The target is an antibiotic biosynthesis monooxygenase from Levilactobacillus.

Target sequence: MMMNSKQAVPLFRLFKLKITADQRANFLAAGRQNLLTSLANEPGTLAMYATHADELGVENDVVEVYRDAPSYDIHANSPQFAAFKAIAKQAVVQQEVVNLTPVLLLEQPQPLRISTNAEQVVWLLEVSVKPGKAAAYRQVIMRTMQAVLATEPGTLTLKIGHEATDSQKWVIFAVFQDAAAEQAHGQSAAGKQYQTDSQTLVAQTRSTRLFGDTLVQRGGLVFKG

Starting binder sequence: DDFFDDLFDFLFDVEYEAFRRFAEGDPDAAKFSFSLDRENRTFRLTVPENIRLDRDFDFDFDR

Structure prediction before any mutation:
Amino acid sequence: MMMNSKQAVPLFRLFKLKITADQRANFLAAGRQNLLTSLANEPGTLAMYATHADELGVENDVVEVYRDAPSYDIHANSPQFAAFKAIAKQAVVQQEVVNLTPVLLLEQPQPLRISTNAEQVVWLLEVSVKPGKAAAYRQVIMRTMQAVLATEPGTLTLKIGHEATDSQKWVIFAVFQDAAAEQAHGQSAAGKQYQTDSQTLVAQTRSTRLFGDTLVQRGGLVFKG
Amino acid sequence: DDFFDDLFDFLFDVEYEAFRRFAEGDPDAAKFSFSLDRENRTFRLTVPENIRLDRDFDFDFDR
């Protein structure tokens, strides 16, 4: 039996990093080189997004997607990651890592290689689903968010999953081309359908506007869990 | 400072091993965190899973 249709499950993770303000410039520069070089050199490094939540740039969120464990090993042993780690030793004062079960990892066809990002609008949604509602919420995500990528070319990517040990704790990471694309999503049929269908399933959503520092993706990723 | 260099090397090793285990299907390695207090030279490592740390994750850092 050929396993031609077997889909490898990508690795999907969210880092939250707090850094000292005096190291911000070094951290940003090393992170930029790490992300750009990794996407350029590592076929199994599928997407990396470095962002910050605050005006000073000390509260950083990084999203990463790798094809598989061997692909992550290549990245983890890379010279550009070693250079980043040397700066992180000086800069980082707090780190939280959340490794996610991917549900939808979707990209528009075009690659993304943005290292100056004034135009893009980035959101992180951390969703707590009501007890007993995780399967229904998953179906809403599968139905509505594939339609978002199919009908809204200004939605550049959606990276969606839940905590591996808690199917009630979800992460939605979205990059919009610009403010007009974000507004179009908010007014779209698929966006409105998500809001309507999820309303009775969700206990809480924490929405964070993020500002992109370096945003890279290969383009064309389609993973459905 | 050699203390923080050694601490970060250890923390990066822990993070790498946790992610490797997660990639191999161990859900107990899905989430962890650390924070540092550079002034007092202390740190906190939190494993937010509902299981005991196994021996491979035992932090044997001694000051």
């Amino acid at each position: 039996m050929m396993m031609n249709s077997k889909q490898a499950v990508p690795l999907f993770r969210l880092f939250k990093l707090k850094i000292t303000a005096d190291q911000r410039a070094n951290f940003l520069a090393a992170g930029r080189q790490n992300l750009l070089t990794s996407l350029a050199n590592e076929p199994g490094t599928l997407a990396m997004y470095a962002t910050h939540a605050d005006e000073l740039g000390v509260e950083n969120d990084v999203v990463e997607v790798y094809r598989d464990a061997p692909s992550y090993d290549i990245h983890a042993n890379s010279p550009q990651f070693a250079a980043f780690k040397a700066i992180a030793k000086q800069a980082v004062v707090q780190q939280e890592v959340v490794n996610l079960t991917p549900v939808l990892l979707l990209e528009q066809p075009q690659p993304l290689r943005i290292s100056t990002n004034a135009e893009q609008v980035v959101w992180l949604l951390e969703v707590s689903v009501k007890p007993g509602k995780a399967a229904a919420y998953r179906q809403v995500i599968m139905r509505t968010m594939q339609a978002v990528l199919a009908t809204e070319p200004g939605t550049l990517t959606l990276k969606i999953g839940h905590e591996a040990t808690d199917s009630q704790k979800w992460v939605i990471f979205a990059v919009f081309q610009d403010a007009a694309a974000e507004q179009a999503h908010g007014q779209s049929a698929a966006g409105k359908q998500y809001q309507t269908d999820s309303q009775t399933l969700v206990a809480q959503t924490r929405s964070t506007r993020l500002f992109g520092d370096t945003l890279v993706q290969r383009g064309g990723l389609v993973f459905k869990g | 400072d050699d203390f923080f260099d050694d601490l970060f090397d250890f923390l990066f090793d822990v993070e790498y091993e946790a992610f490797r285990r997660f990639a191999e299907g161990d859900p107990d390695a899905a989430k962890f965190s650390f924070s540092l207090d550079r002034e007092n030279r202390t740190f906190r490592l939190t494993v937010p899973e509902n299981i005991r740390l196994d021996r491979d994750f035992d932090f044997d850092f001694d000051r």

Every structure and binding outcome described here comes from computational prediction, not measurement.

## Variant 1: E24D, A30D and K31P

What is your call on making the binder edits E24D, A30D and K31P together: keep, cut or indifferent? Cut; predicted binding worsens. The binder's loop residue A30 has a backbone hydrogen bond with target N99, which D30 loses. On the binder's first strand, K31 lies against target V98 and forms a salt bridge with E163, whereas P31 rests on target A164. D24, in the first helix, only grazes the target. The binder also shifts position, and no single edit can be blamed.

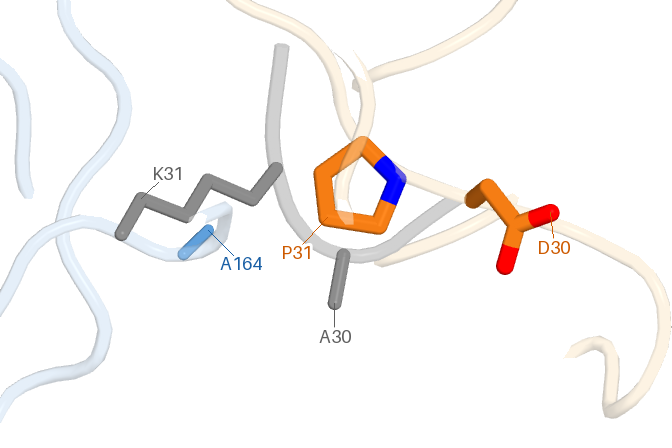
K31P and A30D near target A164, with the old binder overlaid on the new pose, old side chains in gray, new ones in orange and target residues in blue. In every panel, a dashed line is a polar contact in that particular model; the text counts only contacts that most of the models share.

## Variant 2: K31P

Does K31P alone weaken the interaction with the target? No, the modelled interaction is essentially unaffected, and the starting design stays. Proline gives up lysine's contacts with target V98 and E163 and only brushes V97 and T165. That salt bridge therefore seems dispensable, and the previous setback probably involves E24D, A30D or the combination.

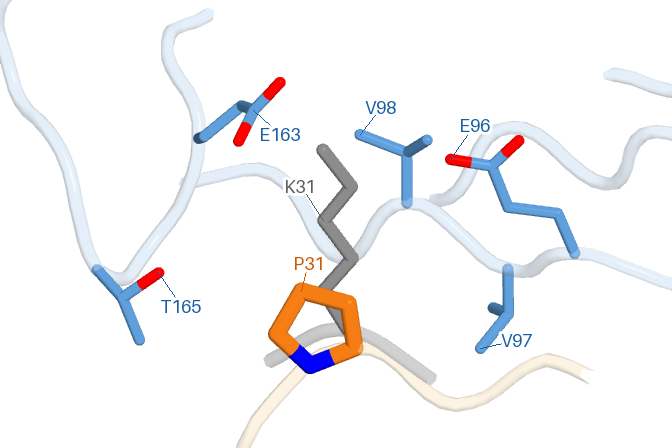
K31P with target E96, V97, V98, E163 and T165.

## Variant 3: F8E

True or false: F8E would boost the binder's affinity. False; predicted affinity goes down. In the binder's first helix, F8 sits against target K89 and V92. Glutamate instead hydrogen bonds to target Q95, and the binder shifts, pulling its F12 off target K85. A charged group is probably a poor partner for valine and the hydrocarbon stem of lysine.

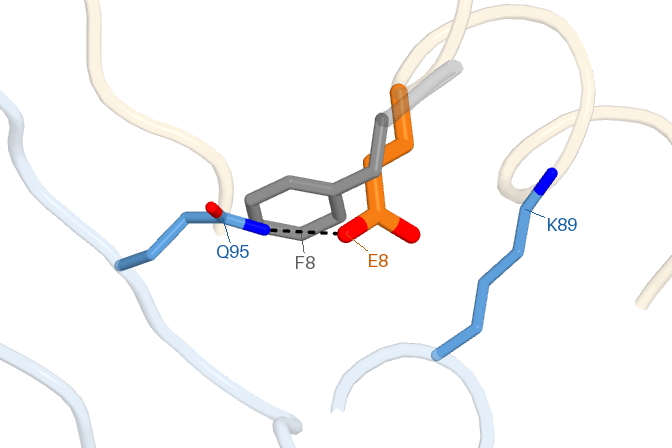
F8E with target K89 and Q95, the old binder overlaid on the new pose.

## Variant 4: R38L

Keep, cut or indifferent on R38L? Cut; computed binding worsens. From a binder loop, R38 hydrogen bonds to the backbone of target K89 and V92. Leucine's side chain cannot do this, and the residue instead settles against target V93 with a backbone hydrogen bond. Farther away, binder A29 and A30 lose their bonds to target N99. Arginine may help hold the whole strand in place.

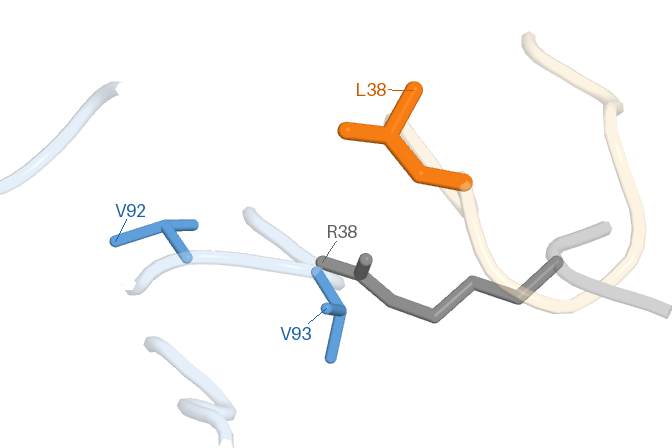
R38L with target V92 and V93.

## Variant 5: A30S, K31R and S35E

Do A30S, K31R and S35E together weaken the interaction? No, it is predicted to stay about the same, and the edits are not carried forward. Binder S30 preserves the backbone bond to target N99, and E35 touches target Q94 as serine does. R31 retains lysine's contacts and adds a salt bridge to target E96. The extra charge pair brings no evident benefit, perhaps because water competes for it.

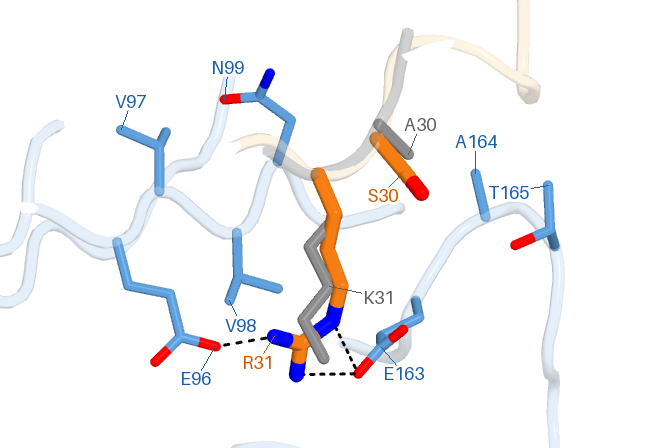
K31R and A30S with target E96, V97, V98, N99, E163, A164 and T165.

## Variant 6: E15K, F34R and R38K

True or false: combining E15K, F34R and R38K would raise affinity. False; predicted affinity falls sharply, and no reliable binding pose emerges. Binder E15, in the first helix, normally pairs with target R13, which lysine would be expected to repel. F34R puts a charge on the binder's strand where a ring covers target V92 and Q95, and R38K shortens the side chain that reaches the target's backbone. Any of these could contribute.

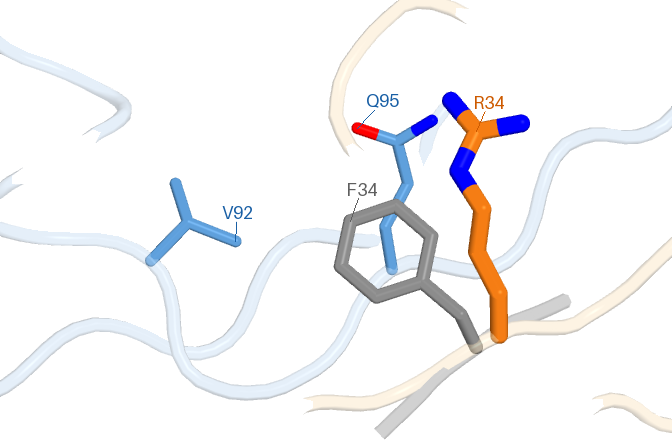
F34R with target V92 and Q95, the variant overlaid on the earlier design's pose.

## Variant 7: E49D

What is your call on E49D: keep, cut or indifferent? Indifferent; predicted binding is flat, so E49 stays. Neither side chain in this binder loop makes steady contact with the target, and the edit preserves the negative charge.

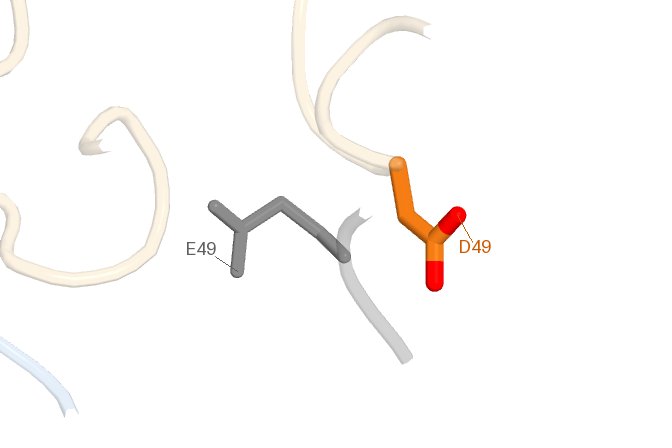
E49D with the old binder overlaid on the new pose and no target residue near enough to draw.

## Variant 8: F19L

Does F19L weaken the interaction? No, the modelled interaction tightens, and this becomes the best design so far. In the binder's first helix, F19 contacts target L11, R13, Y66, Y72 and N99, while leucine keeps L11, R13 and Y72. Elsewhere, binder F12 gains contact with target K89, and binder P27 with target T165. A smaller side chain that is still hydrophobic may let the helix seat better, despite its narrower reach.

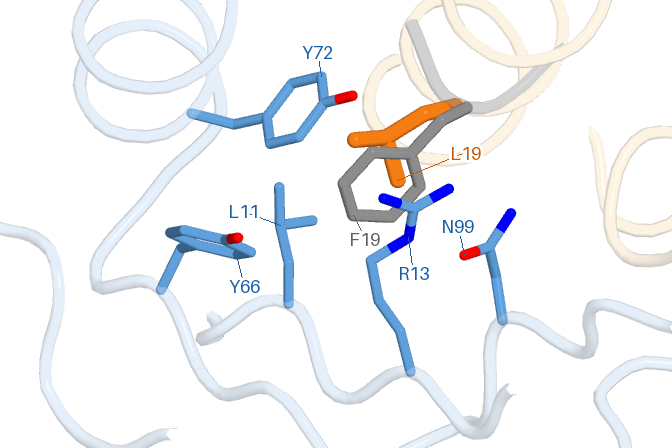
F19L with target L11, R13, Y66, Y72 and N99.

## Variant 9: D58G

True or false: adding D58G to the F19L design would boost affinity. False; computed affinity stays level, and the edit is dropped. This binder loop position has no steady target contact before or after, so its charge and flexibility appear to matter little here.

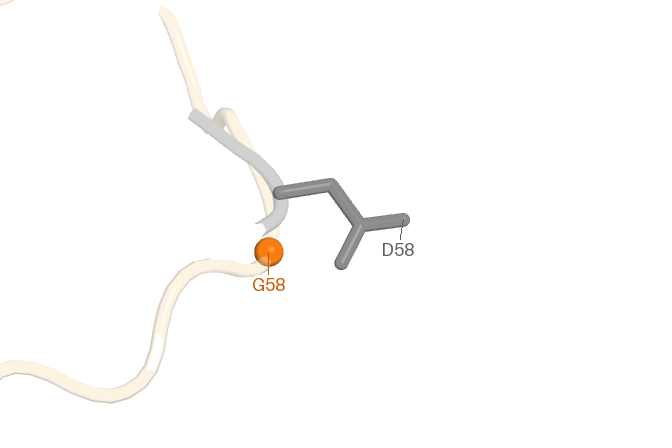
D58G, with no target residue near enough to draw.

## Variant 10: F8E with L19 in place

Keep, cut or indifferent on F8E, now in the F19L design? Cut; predicted binding worsens greatly. Binder E8 still touches target K89 but loses V92, and it forms no salt bridge with the lysine. Glutamate has now hurt in both backgrounds, suggesting that this site needs nonpolar cover more than an opposite charge.

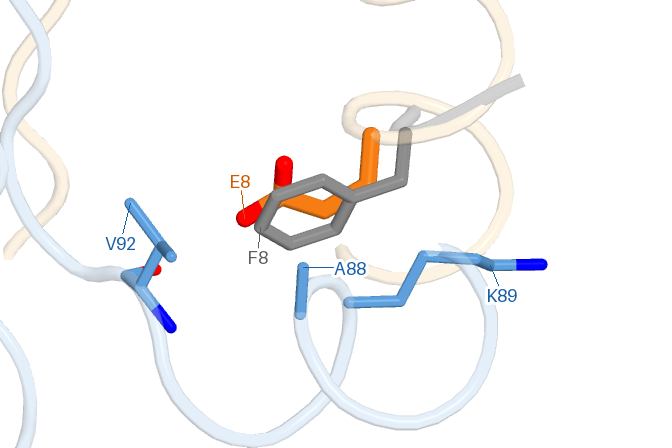
F8E with target A88, K89 and V92.

## Variant 11: E15F

Does E15F weaken the interaction? Yes, it is predicted to weaken it severely, leaving no trustworthy pose. Binder E15 forms a salt bridge with target R13 and lies against target F15. A ring might seem a good match for that aromatic neighbour, but it cannot balance the arginine's charge and may be too bulky.

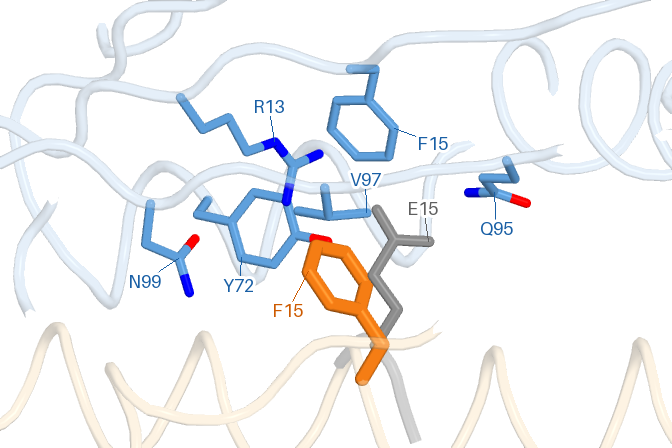
E15F with target R13, F15, Y72, Q95, V97 and N99.

## Variant 12: F8K, D28Y and F34Q

True or false: F8K, D28Y and F34Q together would improve affinity. False; predicted affinity drops steeply, and the binder cannot be placed with confidence. Binder F8 and F34 both contact target V92, and both become polar, with K8 also bringing a like charge toward target K89. D28Y enlarges a loop residue that only skims target T165. Lost hydrophobic packing is a plausible cause, though the edits cannot be separated.

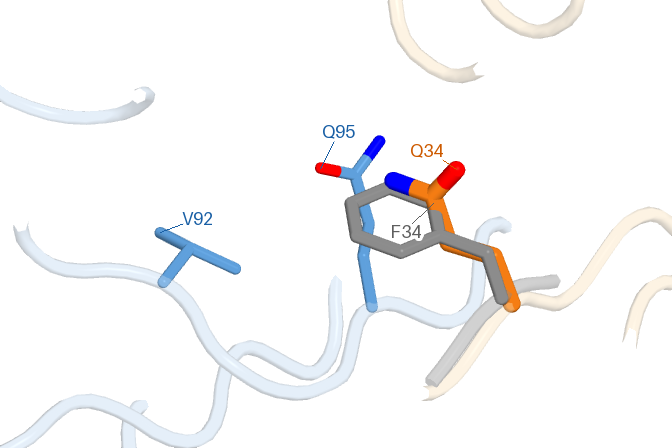
F34Q with target V92 and Q95.

## Variant 13: F12D

What is your call on F12D: keep, cut or indifferent? Cut; modelled binding worsens. The binder's helical F12 lies across target K85 and K89. Aspartate makes a salt bridge with K85, but the ring's packing disappears, as does the bridge from binder D9 to target K89. These lysines seem to offer more as a hydrocarbon surface than as charges to pair with at this position.

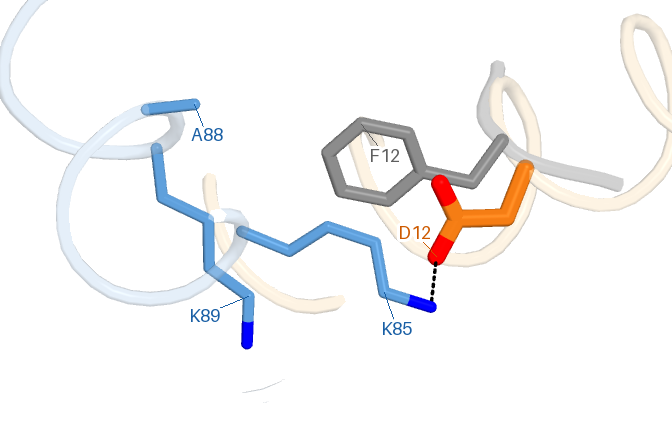
F12D with target K85, A88 and K89.

## Variant 14: F22Y

Does F22Y weaken the interaction? Yes, the predicted interaction weakens. In the binder's first helix, F22 rests on target N99, L100 and A164. Tyrosine trades A164 for target L11 and adds hydrogen bonds to the backbone of target F12 and L100. The contacts do not explain the decline, though burying a hydroxyl may cost more than its bonds repay.

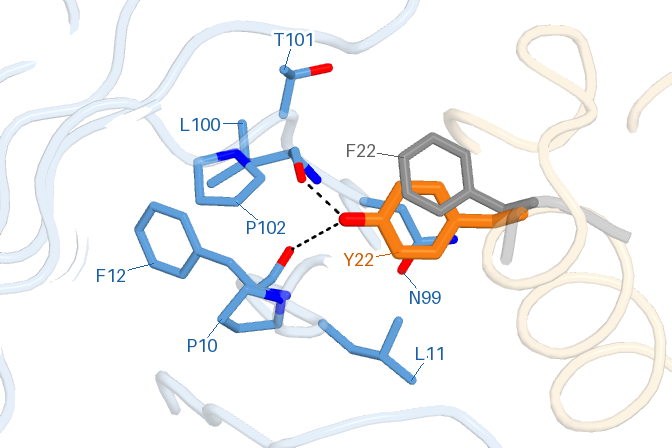
F22Y with target P10, L11, F12, N99, L100, T101 and P102.

## Variant 15: E15Q

True or false: E15Q would boost affinity. False; computed affinity goes down. Binder Q15 keeps the contact with target F15 and gains a hydrogen bond to Q95, but loses the salt bridge with R13. Since glutamine is nearly the same shape as glutamate, the negative charge itself probably matters, which also fits the lysine and phenylalanine variants.

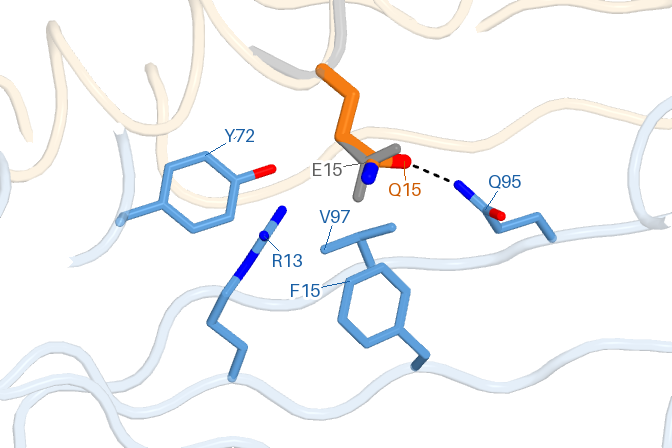
E15Q with target R13, F15, Y72, Q95 and V97.

## Variant 16: D2A, F8M and F32L

Keep, cut or indifferent on D2A, F8M and F32L together? Keep; predicted binding improves, and all three join F19L in the best design so far. In the F19L design, binder F32 meets target V97 only through a backbone hydrogen bond, while L32 adds side-chain packing. M8 loses target V92 but, unlike glutamate, keeps a nonpolar group against K89. Binder position 2 makes no steady contact either way, although nearby D5 gains a hydrogen bond to target Q90. The credit belongs to the set.

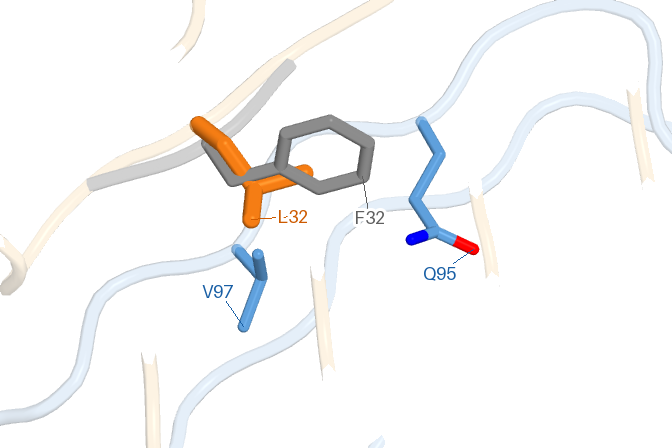
F32L with target Q95 and V97.

## Variant 17: Y16S, F22I and R38Q

Do Y16S, F22I and R38Q together weaken the interaction? Yes, the prediction is far weaker, with no dependable pose. The binder's helical Y16 covers target Y72, D73 and A76 and hydrogen bonds to D73, a span that serine is too small to fill. F22I removes the ring beside target N99 and A164, and R38Q shortens the side chain bonded to the backbone of target K89. The share of each is unknown.

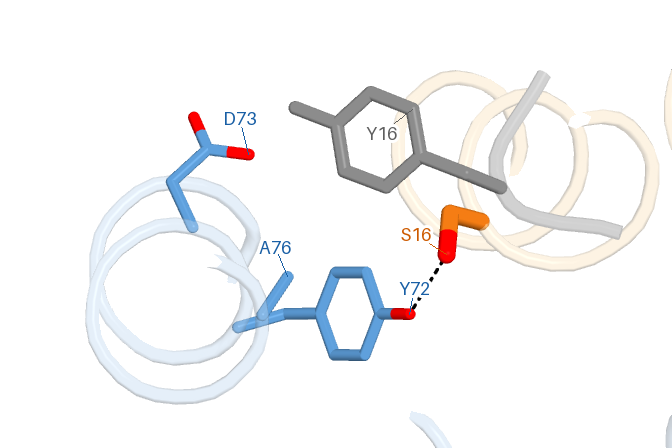
Y16S with target Y72, D73 and A76.

## Variant 18: L19V, L36V and R38N

True or false: L19V, L36V and R38N together would raise affinity. False; predicted affinity goes far down. Binder L19 now reaches target L11, R13, Y72 and N99, but valine touches only Y72. Binder N38 loses the hold on the backbone of target K89. On the strand, V36 preserves its backbone bond to target V93 and adds packing there. The shortened side chains at 19 and 38 are the likelier causes, though neither is tested alone.

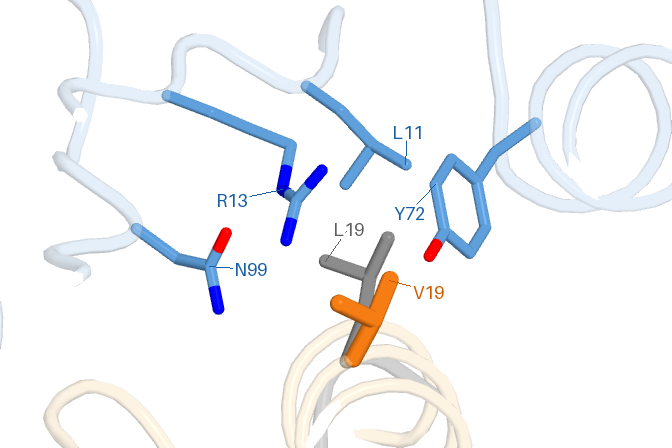
L19V with target L11, R13, Y72 and N99.

## The final design

The best design overall is variant 16, carrying D2A, F8M, F19L and F32L. It is predicted to bind far better than the start, with a confidently modelled interface.

Final binder sequence: DAFFDDLMDFLFDVEYEALRRFAEGDPDAAKLSFSLDRENRTFRLTVPENIRLDRDFDFDFDR

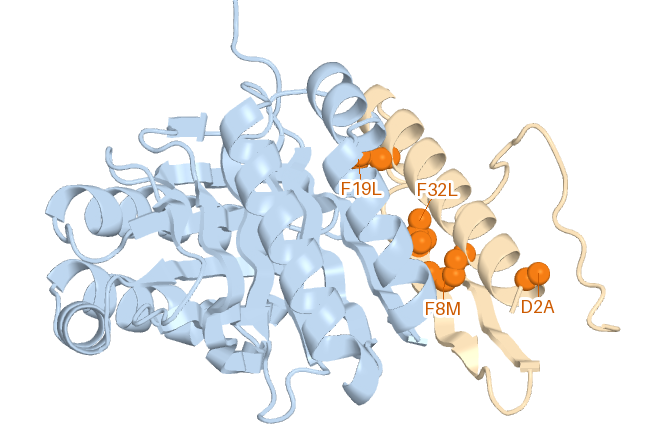
The whole final complex, with the target in pale blue, the binder in pale orange and side chains that differ from the start as orange spheres.

The predictions favor a binder that lays a helix across the target and pairs a strand with it, through backbone hydrogen bonds from binder positions 30, 32, 34 and 36 to target N99, V97, Q95 and V93. Along the helix, they favor nonpolar side chains at 8 and 12 against target K89 and K85, glutamate at 15 opposite target R13, leucine at 19 among target L11, R13 and Y72, and phenylalanine over tyrosine at 22. Arginine is the favored residue at 38, where it reaches the target's backbone.

Tyrosine at 16, leucine at 32 and phenylalanine at 34 also pack against the target, although the evidence for them comes only from combined edits. The changes tried at binder positions 31, 49 and 58 make little predicted difference. The predictions argue against placing acids at 8 or 12, removing the charge at 15, or giving up well-fitted hydrophobic packing for an extra polar contact.